# An antibody Fv against a bacterial MmcQ/YjbR protein

The target was a bacterial protein of the MmcQ/YjbR family of DNA-binding proteins. The site lay mostly on helices and their adjoining loops, where charged side chains surrounded a patch of leucines.

Target sequence: MPTNNFPFDLVRKLAMTLPNVVEGTVHGAPSWKLNGKLLACQAVHKSAEPNSLLVKMSPADRKQLLSAEPDTYYVTEHYANASVILVRLDQINSKALKSLLKTSWLFLSEE

Starting Fv: VH: QVQLVQSGAEVRKPGASVKVSCKASGDSFSKSSFSWVRQAPGQGLEWMGSIVPIFGDTAYAQKFQGRVTITADESTSTAYMELSSLRSEDTAIYYCARSSEYSSFFESWGKGTLVTVSS VL: DIQMTQSPSTLSASIGDRVTITCRASEGIYKQLAWYQQKPGKAPKLLIYKASNLQSGAPSRFSGSGSGTDFTLTISSLQPDDFATYYCQQILDEVSTFGGGTKLEIK

Folding the sequences together gives this model.
Amino acid sequence: MPTNNFPFDLVRKLAMTLPNVVEGTVHGAPSWKLNGKLLACQAVHKSAEPNSLLVKMSPADRKQLLSAEPDTYYVTEHYANASVILVRLDQINSKALKSLLKTSWLFLSEE
Amino acid sequence: QVQLVQSGAEVRKPGASVKVSCKASGDSFSKSSFSWVRQAPGQGLEWMGSIVPIFGDTAYAQKFQGRVTITADESTSTAYMELSSLRSEDTAIYYCARSSEYSSFFESWGKGTLVTVSS
Amino acid sequence: DIQMTQSPSTLSASIGDRVTITCRASEGIYKQLAWYQQKPGKAPKLLIYKASNLQSGAPSRFSGSGSGTDFTLTISSLQPDDFATYYCQQILDEVSTFGGGTKLEIK
């Protein structure tokens, strides 16, 4: 990403390329759902850092990402038991974001 | 560690095409990104393009757009790079390199495939 | 494509020297930069990713720093095994680019 404050417009652009993804809002912040299931949203919970994206993610993929790139990916106690990962948008590049959203889409599709 | 085994040396005439293979062993092929990087004799590294096999997403350096095609076959865990309209300056060692689907830095490299283009 | 300029192109140094190699990006790339070592006849080997993270198995005498457009690779005390060519790579865009390389030679 060319800036430290990654705009949610790029997240929207990438998420809306995925089949059957619908944009909405959750607590006044942008969200993206696949067949009614949350795929991603702007993280607005008080435990999350500013400029964070919440993404639906298998526990196995989350564990791998947290280990490999802890400066980019994190989880808080609030989200520890959910199948999600938090992303620092100022630390991720566009290739990684695209892959993350597509992997989330596949995860939800297998449910 | 992932091992990347590349196909053998090739000799081609100008105007022909060449297709180089890169077979991955070990880790999950579909959750990787594969890139092709070439190095002409005495020259530096030149990134050509990449593929993410699970999604089929490709990217190409502007210099090679229209001449290079990168593909993947998940059933054989093999990535391919095809370069068309060959010229003598395409003589180089062609490396395949692997990263996770989320990264662009290369944790594993093949040993390279020499492609010689001569009349 | 983002252009990467490496300097110097060739560097002569003695065993035990502190060596610094620089890389400049044509536009800001944050910390999205990797460093590789290549010995003659061998494939490159990853040393540093995301500007400052030492790859597992790389010697601790290697370090990376910088952000934005200006980056450095430092070897704190040069060893015989370190005579090689070093490349930087921007990893910000889907379309990646390498610097021109720095050949490190024994003095």

All structures and binding effects described here were computed, and none was measured. Residues are numbered sequentially along each chain, not by an antibody numbering scheme.

In the starting model, heavy-chain Y102 and F55 lay against the leucine patch, while the light chain held the target loop around Q91 and N93. Salt bridges joined heavy-chain K31 and D57 to target D61 and K102, and light-chain K50 and E94 to target E69 and K98. Each mutant was built on the baseline, the best design up to that point, and compared with it.

## Light-chain CDR1

Light-chain Q32I made predicted binding much weaker. The glutamine had hydrogen-bonded to the backbone of target Q91, which an isoleucine side chain cannot do. The mutant could not be placed reliably on the target, so the missing bond was only a likely cause.

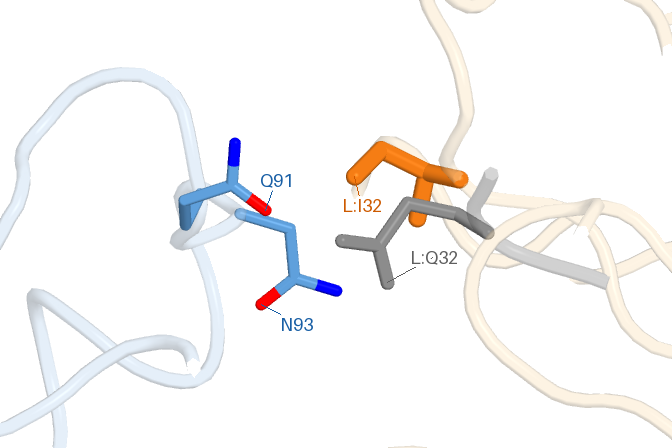
Light-chain Q32I near target Q91 and N93, with the old side chain in gray, the new one in orange and target residues in blue. Here and below, any dashes link polar atoms that lie close in one sampled model; the description keeps to bonds found in a majority of the models.

Light-chain Y30R gave a predicted gain. The tyrosine had rested on the target's N-terminal residues, M1 to N4, and bonded to the backbone of N4. Arginine instead bonded to the backbone of target D90 and I92. Its guanidinium group suits backbone carbonyls, and this loop may have been a firmer anchor than a chain end. Y30R entered the baseline.

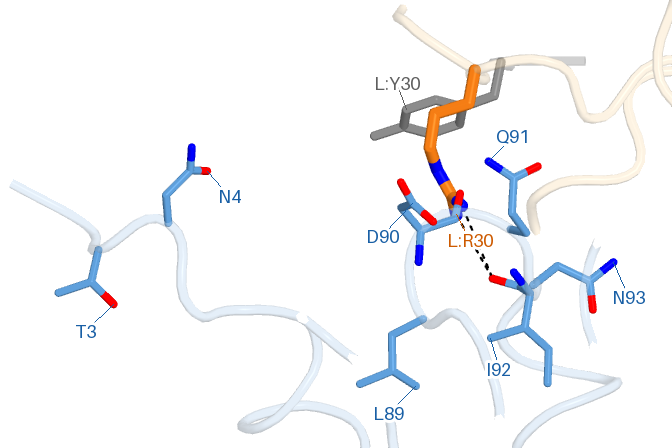
Light-chain Y30R with target T3, N4 and L89 to N93.

## The CDR3 loops and their surroundings

Predicted affinity decreased sharply for heavy-chain D57A/F105M with light-chain L92P, and no dependable pose emerged. Heavy-chain F105 had only grazed target E69, as light-chain L92 had target N93 and S94. Alanine could not keep the salt bridge to target K102, and proline may have distorted light-chain CDR3, but these effects could not be separated.

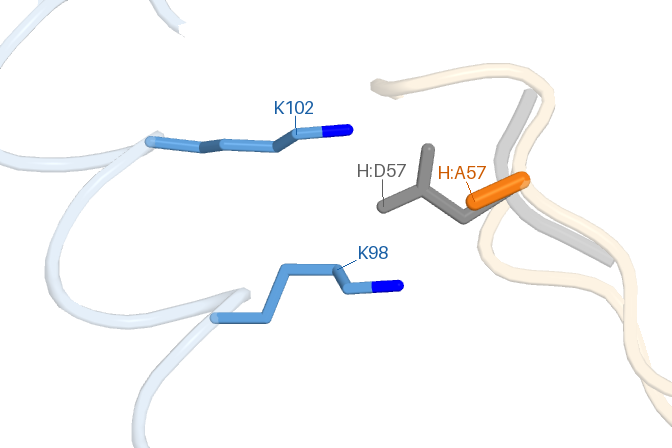
Heavy-chain D57A, overlaid on the baseline pose, with target K98 and K102.

Heavy-chain S99G/S104L/F105L left predicted binding about the same. All three original residues had been marginal contacts. The new L104 packed against target K95, while G99 and L105 made no lasting contact. Heavy-chain S103 lost its backbone bond to target K95, but other contacts appeared, including a salt bridge from heavy-chain D57 to target K98. The changes may have offset one another, and the baseline was kept.

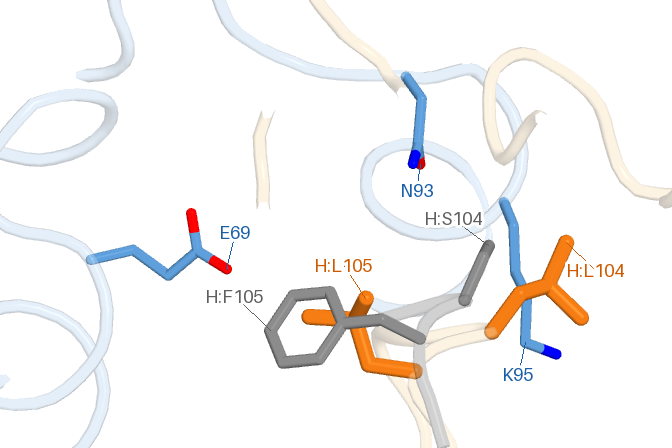
Heavy-chain S104L/F105L with target E69, N93 and K95.

Heavy-chain S99R/E101Y with light-chain R30N produced a large predicted loss. Heavy-chain E101 had bonded to target S99 and T103, and light-chain R30 to the loop backbone. Asparagine was probably too short to replace that arginine, and heavy-chain R99 may have brought an unwelcome positive charge near target K95. With no trustworthy pose, both ideas remained conjecture.

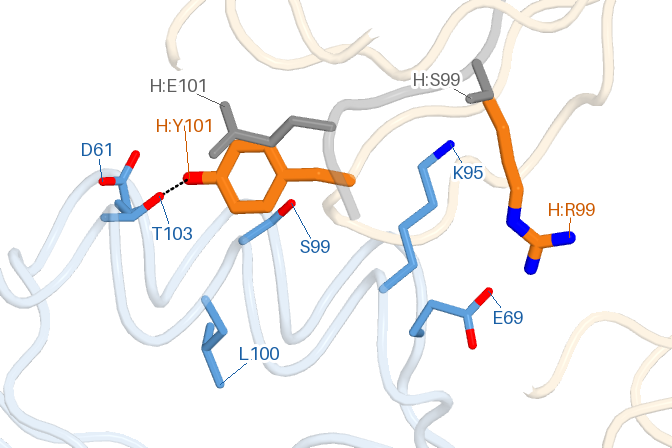
Heavy-chain S99R/E101Y with target D61, E69, K95, S99, L100 and T103.

## From target L106 to the loop and K95

Heavy-chain I54L had no clear predicted effect and was not kept. Isoleucine had packed against target L106, whereas leucine only brushed it. This CDR2 contact appeared to tolerate a change of aliphatic shape.

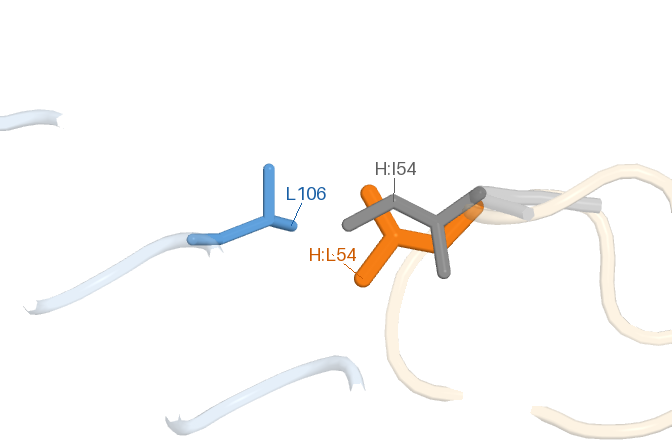
Heavy-chain I54L beside target L106.

With light-chain Q32Y, the modelled interaction got weaker. In this baseline, the glutamine bonded to the backbone of target Q91 and both bonded to and packed on N93. Tyrosine bonded to the backbone from Q91 to N93 and packed on I92 and N93. Light-chain D93 also gained a bond to target S94, while heavy-chain S103 lost its bond to target K95. These contacts did not readily explain the loss. Together with Q32I, the result suggested that a slim, polar side chain fitted best here.

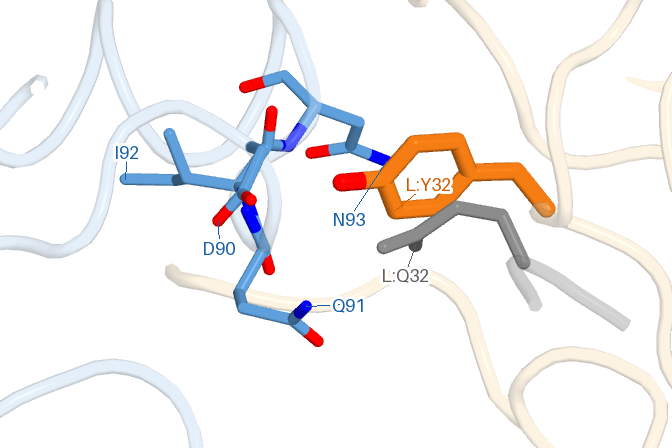
Light-chain Q32Y with target D90, Q91, I92 and N93.

The predicted effect of heavy-chain S33E was negative. Serine's hydrogen bond to target K95 became a salt bridge with added packing, and light-chain L92 gained backbone bonds to target S94. However, heavy-chain E101 and S103 lost their backbone bonds to target S99 and K95. The longer side chain may have displaced CDR3, costing more than the charge pair returned.

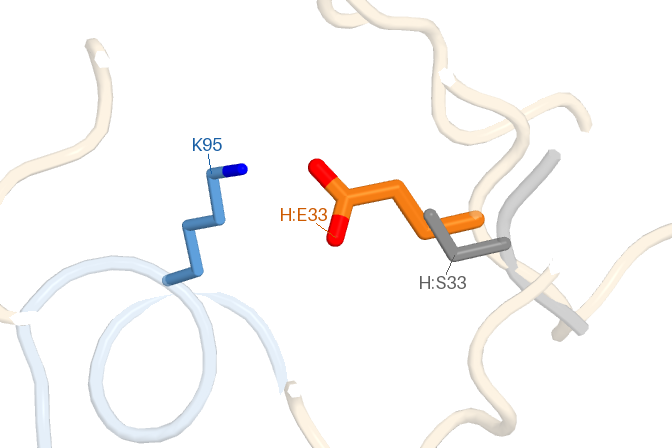
Heavy-chain S33E beside target K95.

## Charged partners and the leucine patch

Heavy-chain D57R with light-chain K50Y weakened predicted binding greatly and left the pose uncertain. D57R put a positive charge where the aspartate had paired with target K102. K50Y removed a lysine that had paired with target E69 and bonded to T72 and the backbone of Q91. Either disruption could have accounted for the result.

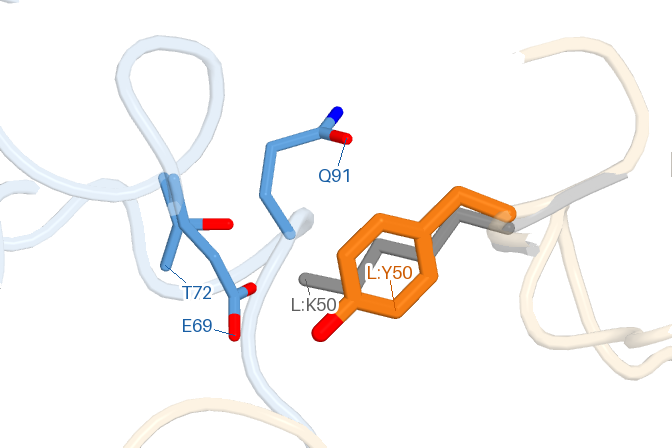
Light-chain K50Y, overlaid on the baseline pose, with target E69, T72 and Q91.

Predicted affinity increased with heavy-chain K31R/Y102F. In CDR1, arginine preserved the salt bridge to target D61. In CDR3, phenylalanine kept the tyrosine's packing on target L65, S99 and L100, and packed on T103 in place of hydrogen-bonding to it. A wholly nonpolar ring may have suited these leucines better, although neither mutation was tested alone. Both joined the baseline.

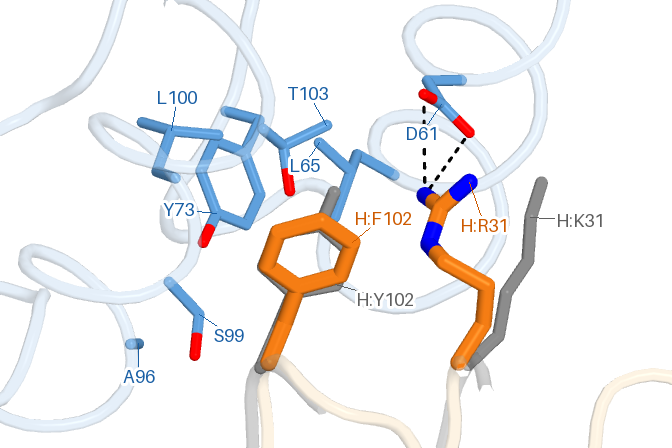
Heavy-chain K31R/Y102F with target D61, L65, Y73, A96, S99, L100 and T103.

Heavy-chain S33Y/S100A with light-chain I91F gave a predicted loss. In place of serine's bond to target K95, the tyrosine packed on K95 and bonded to its backbone and to target S99. Heavy-chain A100 gave up a faint contact with K95, and light-chain F91 kept its backbone bond to target N93. Despite some new contacts elsewhere, heavy-chain E101 lost its bonds to target S99 and T103, and heavy-chain I54 came off target L106. As with S33E, extra bulk at heavy-chain position 33 may have pushed CDR3 out of place.

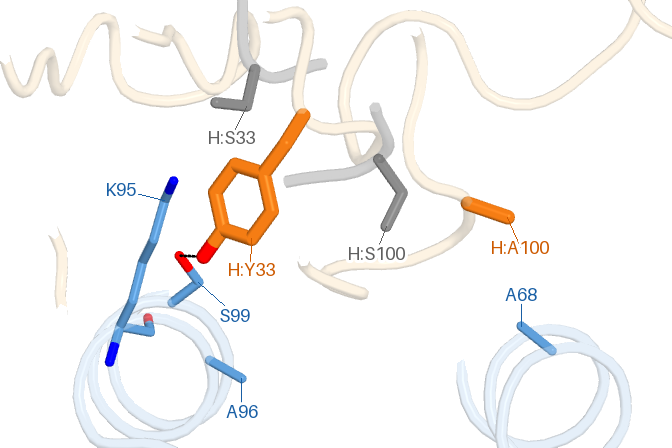
Heavy-chain S33Y/S100A with target A68, K95, A96 and S99.

## Along the helix from target K95 to L106

Light-chain E94R caused a large predicted loss. Both side chains packed against target K95, but the glutamate's salt bridge to target K98 gave way to two positive charges close together. Because this CDR3 mutation stood alone, it was good evidence that the charge here mattered.

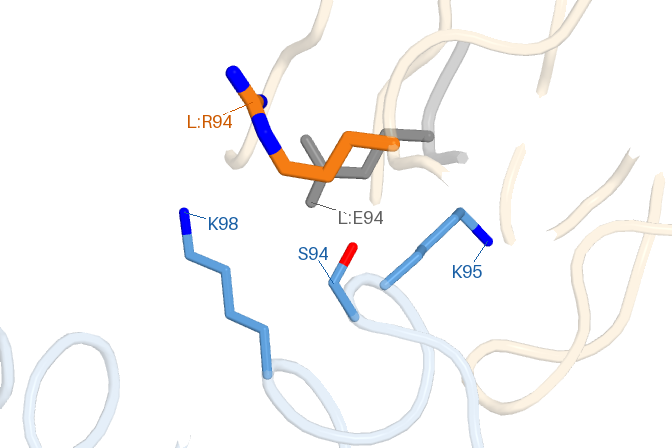
Light-chain E94R with target S94, K95 and K98.

The modelled interaction became much weaker with heavy-chain F55N and light-chain I91M. The phenylalanine had covered target K102 and L106, while the smaller, polar asparagine reached only K102. Methionine retained the backbone bond to target N93. Heavy-chain D57 switched from target K102 to K98, light-chain E94 lost its salt bridge to K98, and heavy-chain S103 lost its bond to target K95. Removing the ring may have unsettled this whole edge, though I91M could have contributed.

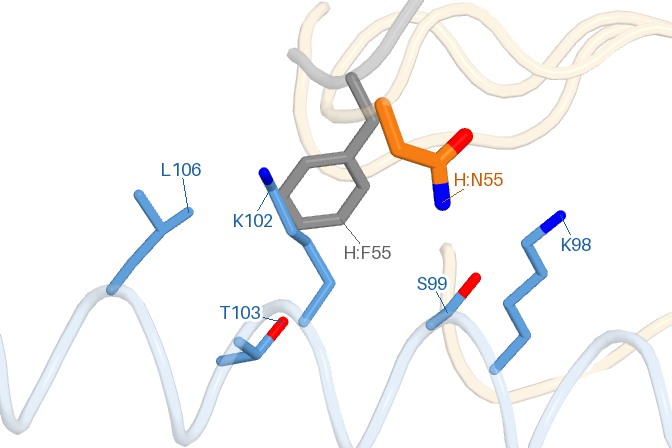
Heavy-chain F55N with target K98, S99, K102, T103 and L106.

For heavy-chain R31T/D57Q/F102M, predicted binding was far weaker, and no convincing complex was obtained. The mutations removed the charges that had paired with target D61 and K102, and replaced the ring on target L65 and L100 with a flexible chain. Their individual costs could not be told apart.

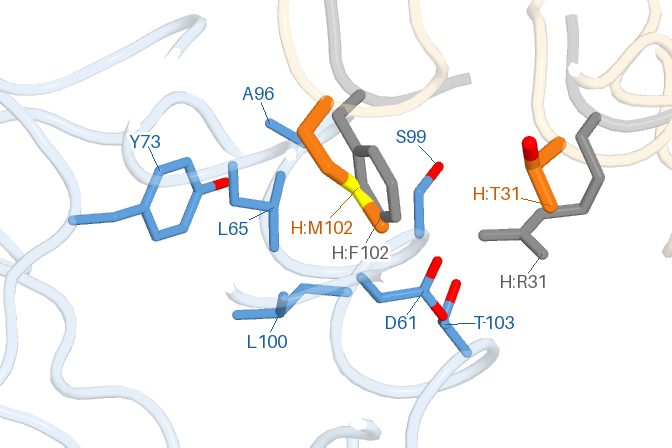
Heavy-chain R31T/F102M with target D61, L65, Y73, A96, S99, L100 and T103.

Heavy-chain G56R/E101M with light-chain L92Q made predicted binding stronger. Methionine kept the backbone bond to target S99 and traded glutamate's hydrogen bond to T103 for packing on both residues. Heavy-chain position 56 made no stable contact before or after, and light-chain position 92 still only grazed target N93 and S94. Light-chain Q32 gained packing on target N93. Nonpolar cover of the helix was a plausible source of the gain, but E101M was not isolated. All three mutations were kept.

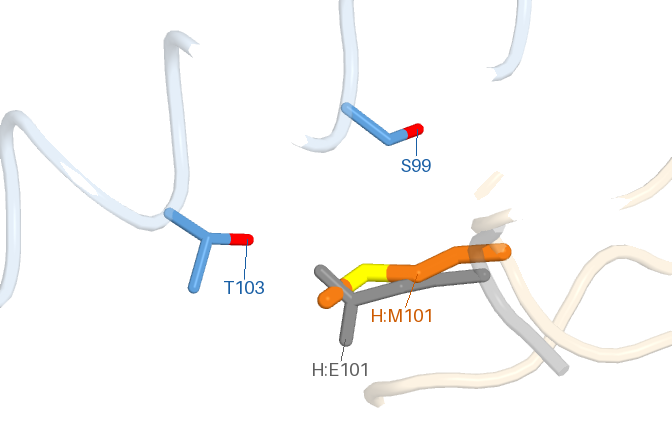
Heavy-chain E101M with target S99 and T103.

## The resulting interface

The best design carried heavy-chain K31R/G56R/E101M/Y102F and light-chain Y30R/L92Q. Its predicted binding was far stronger than that of the starting Fv, and its interface was modelled with confidence.

Final Fv: VH: QVQLVQSGAEVRKPGASVKVSCKASGDSFSRSSFSWVRQAPGQGLEWMGSIVPIFRDTAYAQKFQGRVTITADESTSTAYMELSSLRSEDTAIYYCARSSMFSSFFESWGKGTLVTVSS VL: DIQMTQSPSTLSASIGDRVTITCRASEGIRKQLAWYQQKPGKAPKLLIYKASNLQSGAPSRFSGSGSGTDFTLTISSLQPDDFATYYCQQIQDEVSTFGGGTKLEIK

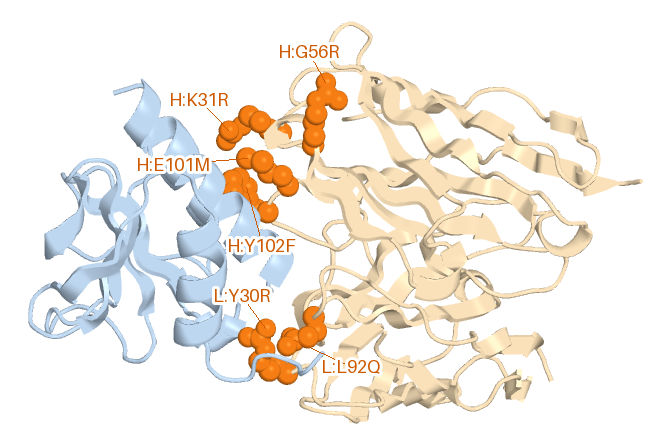
The final complex, with the target in pale blue, the Fv in pale orange and the side chains that differ from the start as orange spheres.

## What the predictions favored

On the target's helical face, the predictions favored nonpolar side chains: heavy-chain F102 on L65 and L100, M101 on S99 and T103, and F55 on K102 and L106. Isoleucine and leucine served about equally at heavy-chain position 54. Along the target loop from L89 to N93, they favored flexible hydrogen-bond donors that reached the backbone, namely light-chain R30 and Q32.

Around these contacts, they favored complementary charges: light-chain E94 for target K98, heavy-chain D57 for target K102, heavy-chain R31 for target D61, and light-chain K50 for target E69. Of these, only E94 was tested alone, and support for the individual heavy-chain residues F55, M101 and F102 likewise came from combined mutations.

The predictions argued against a positive charge facing target K98, a hydrophobic or aromatic replacement for light-chain Q32, and a large side chain at heavy-chain position 33, where serine did best. Added contacts did not guarantee a predicted gain, particularly when neighboring backbone hydrogen bonds were lost in exchange.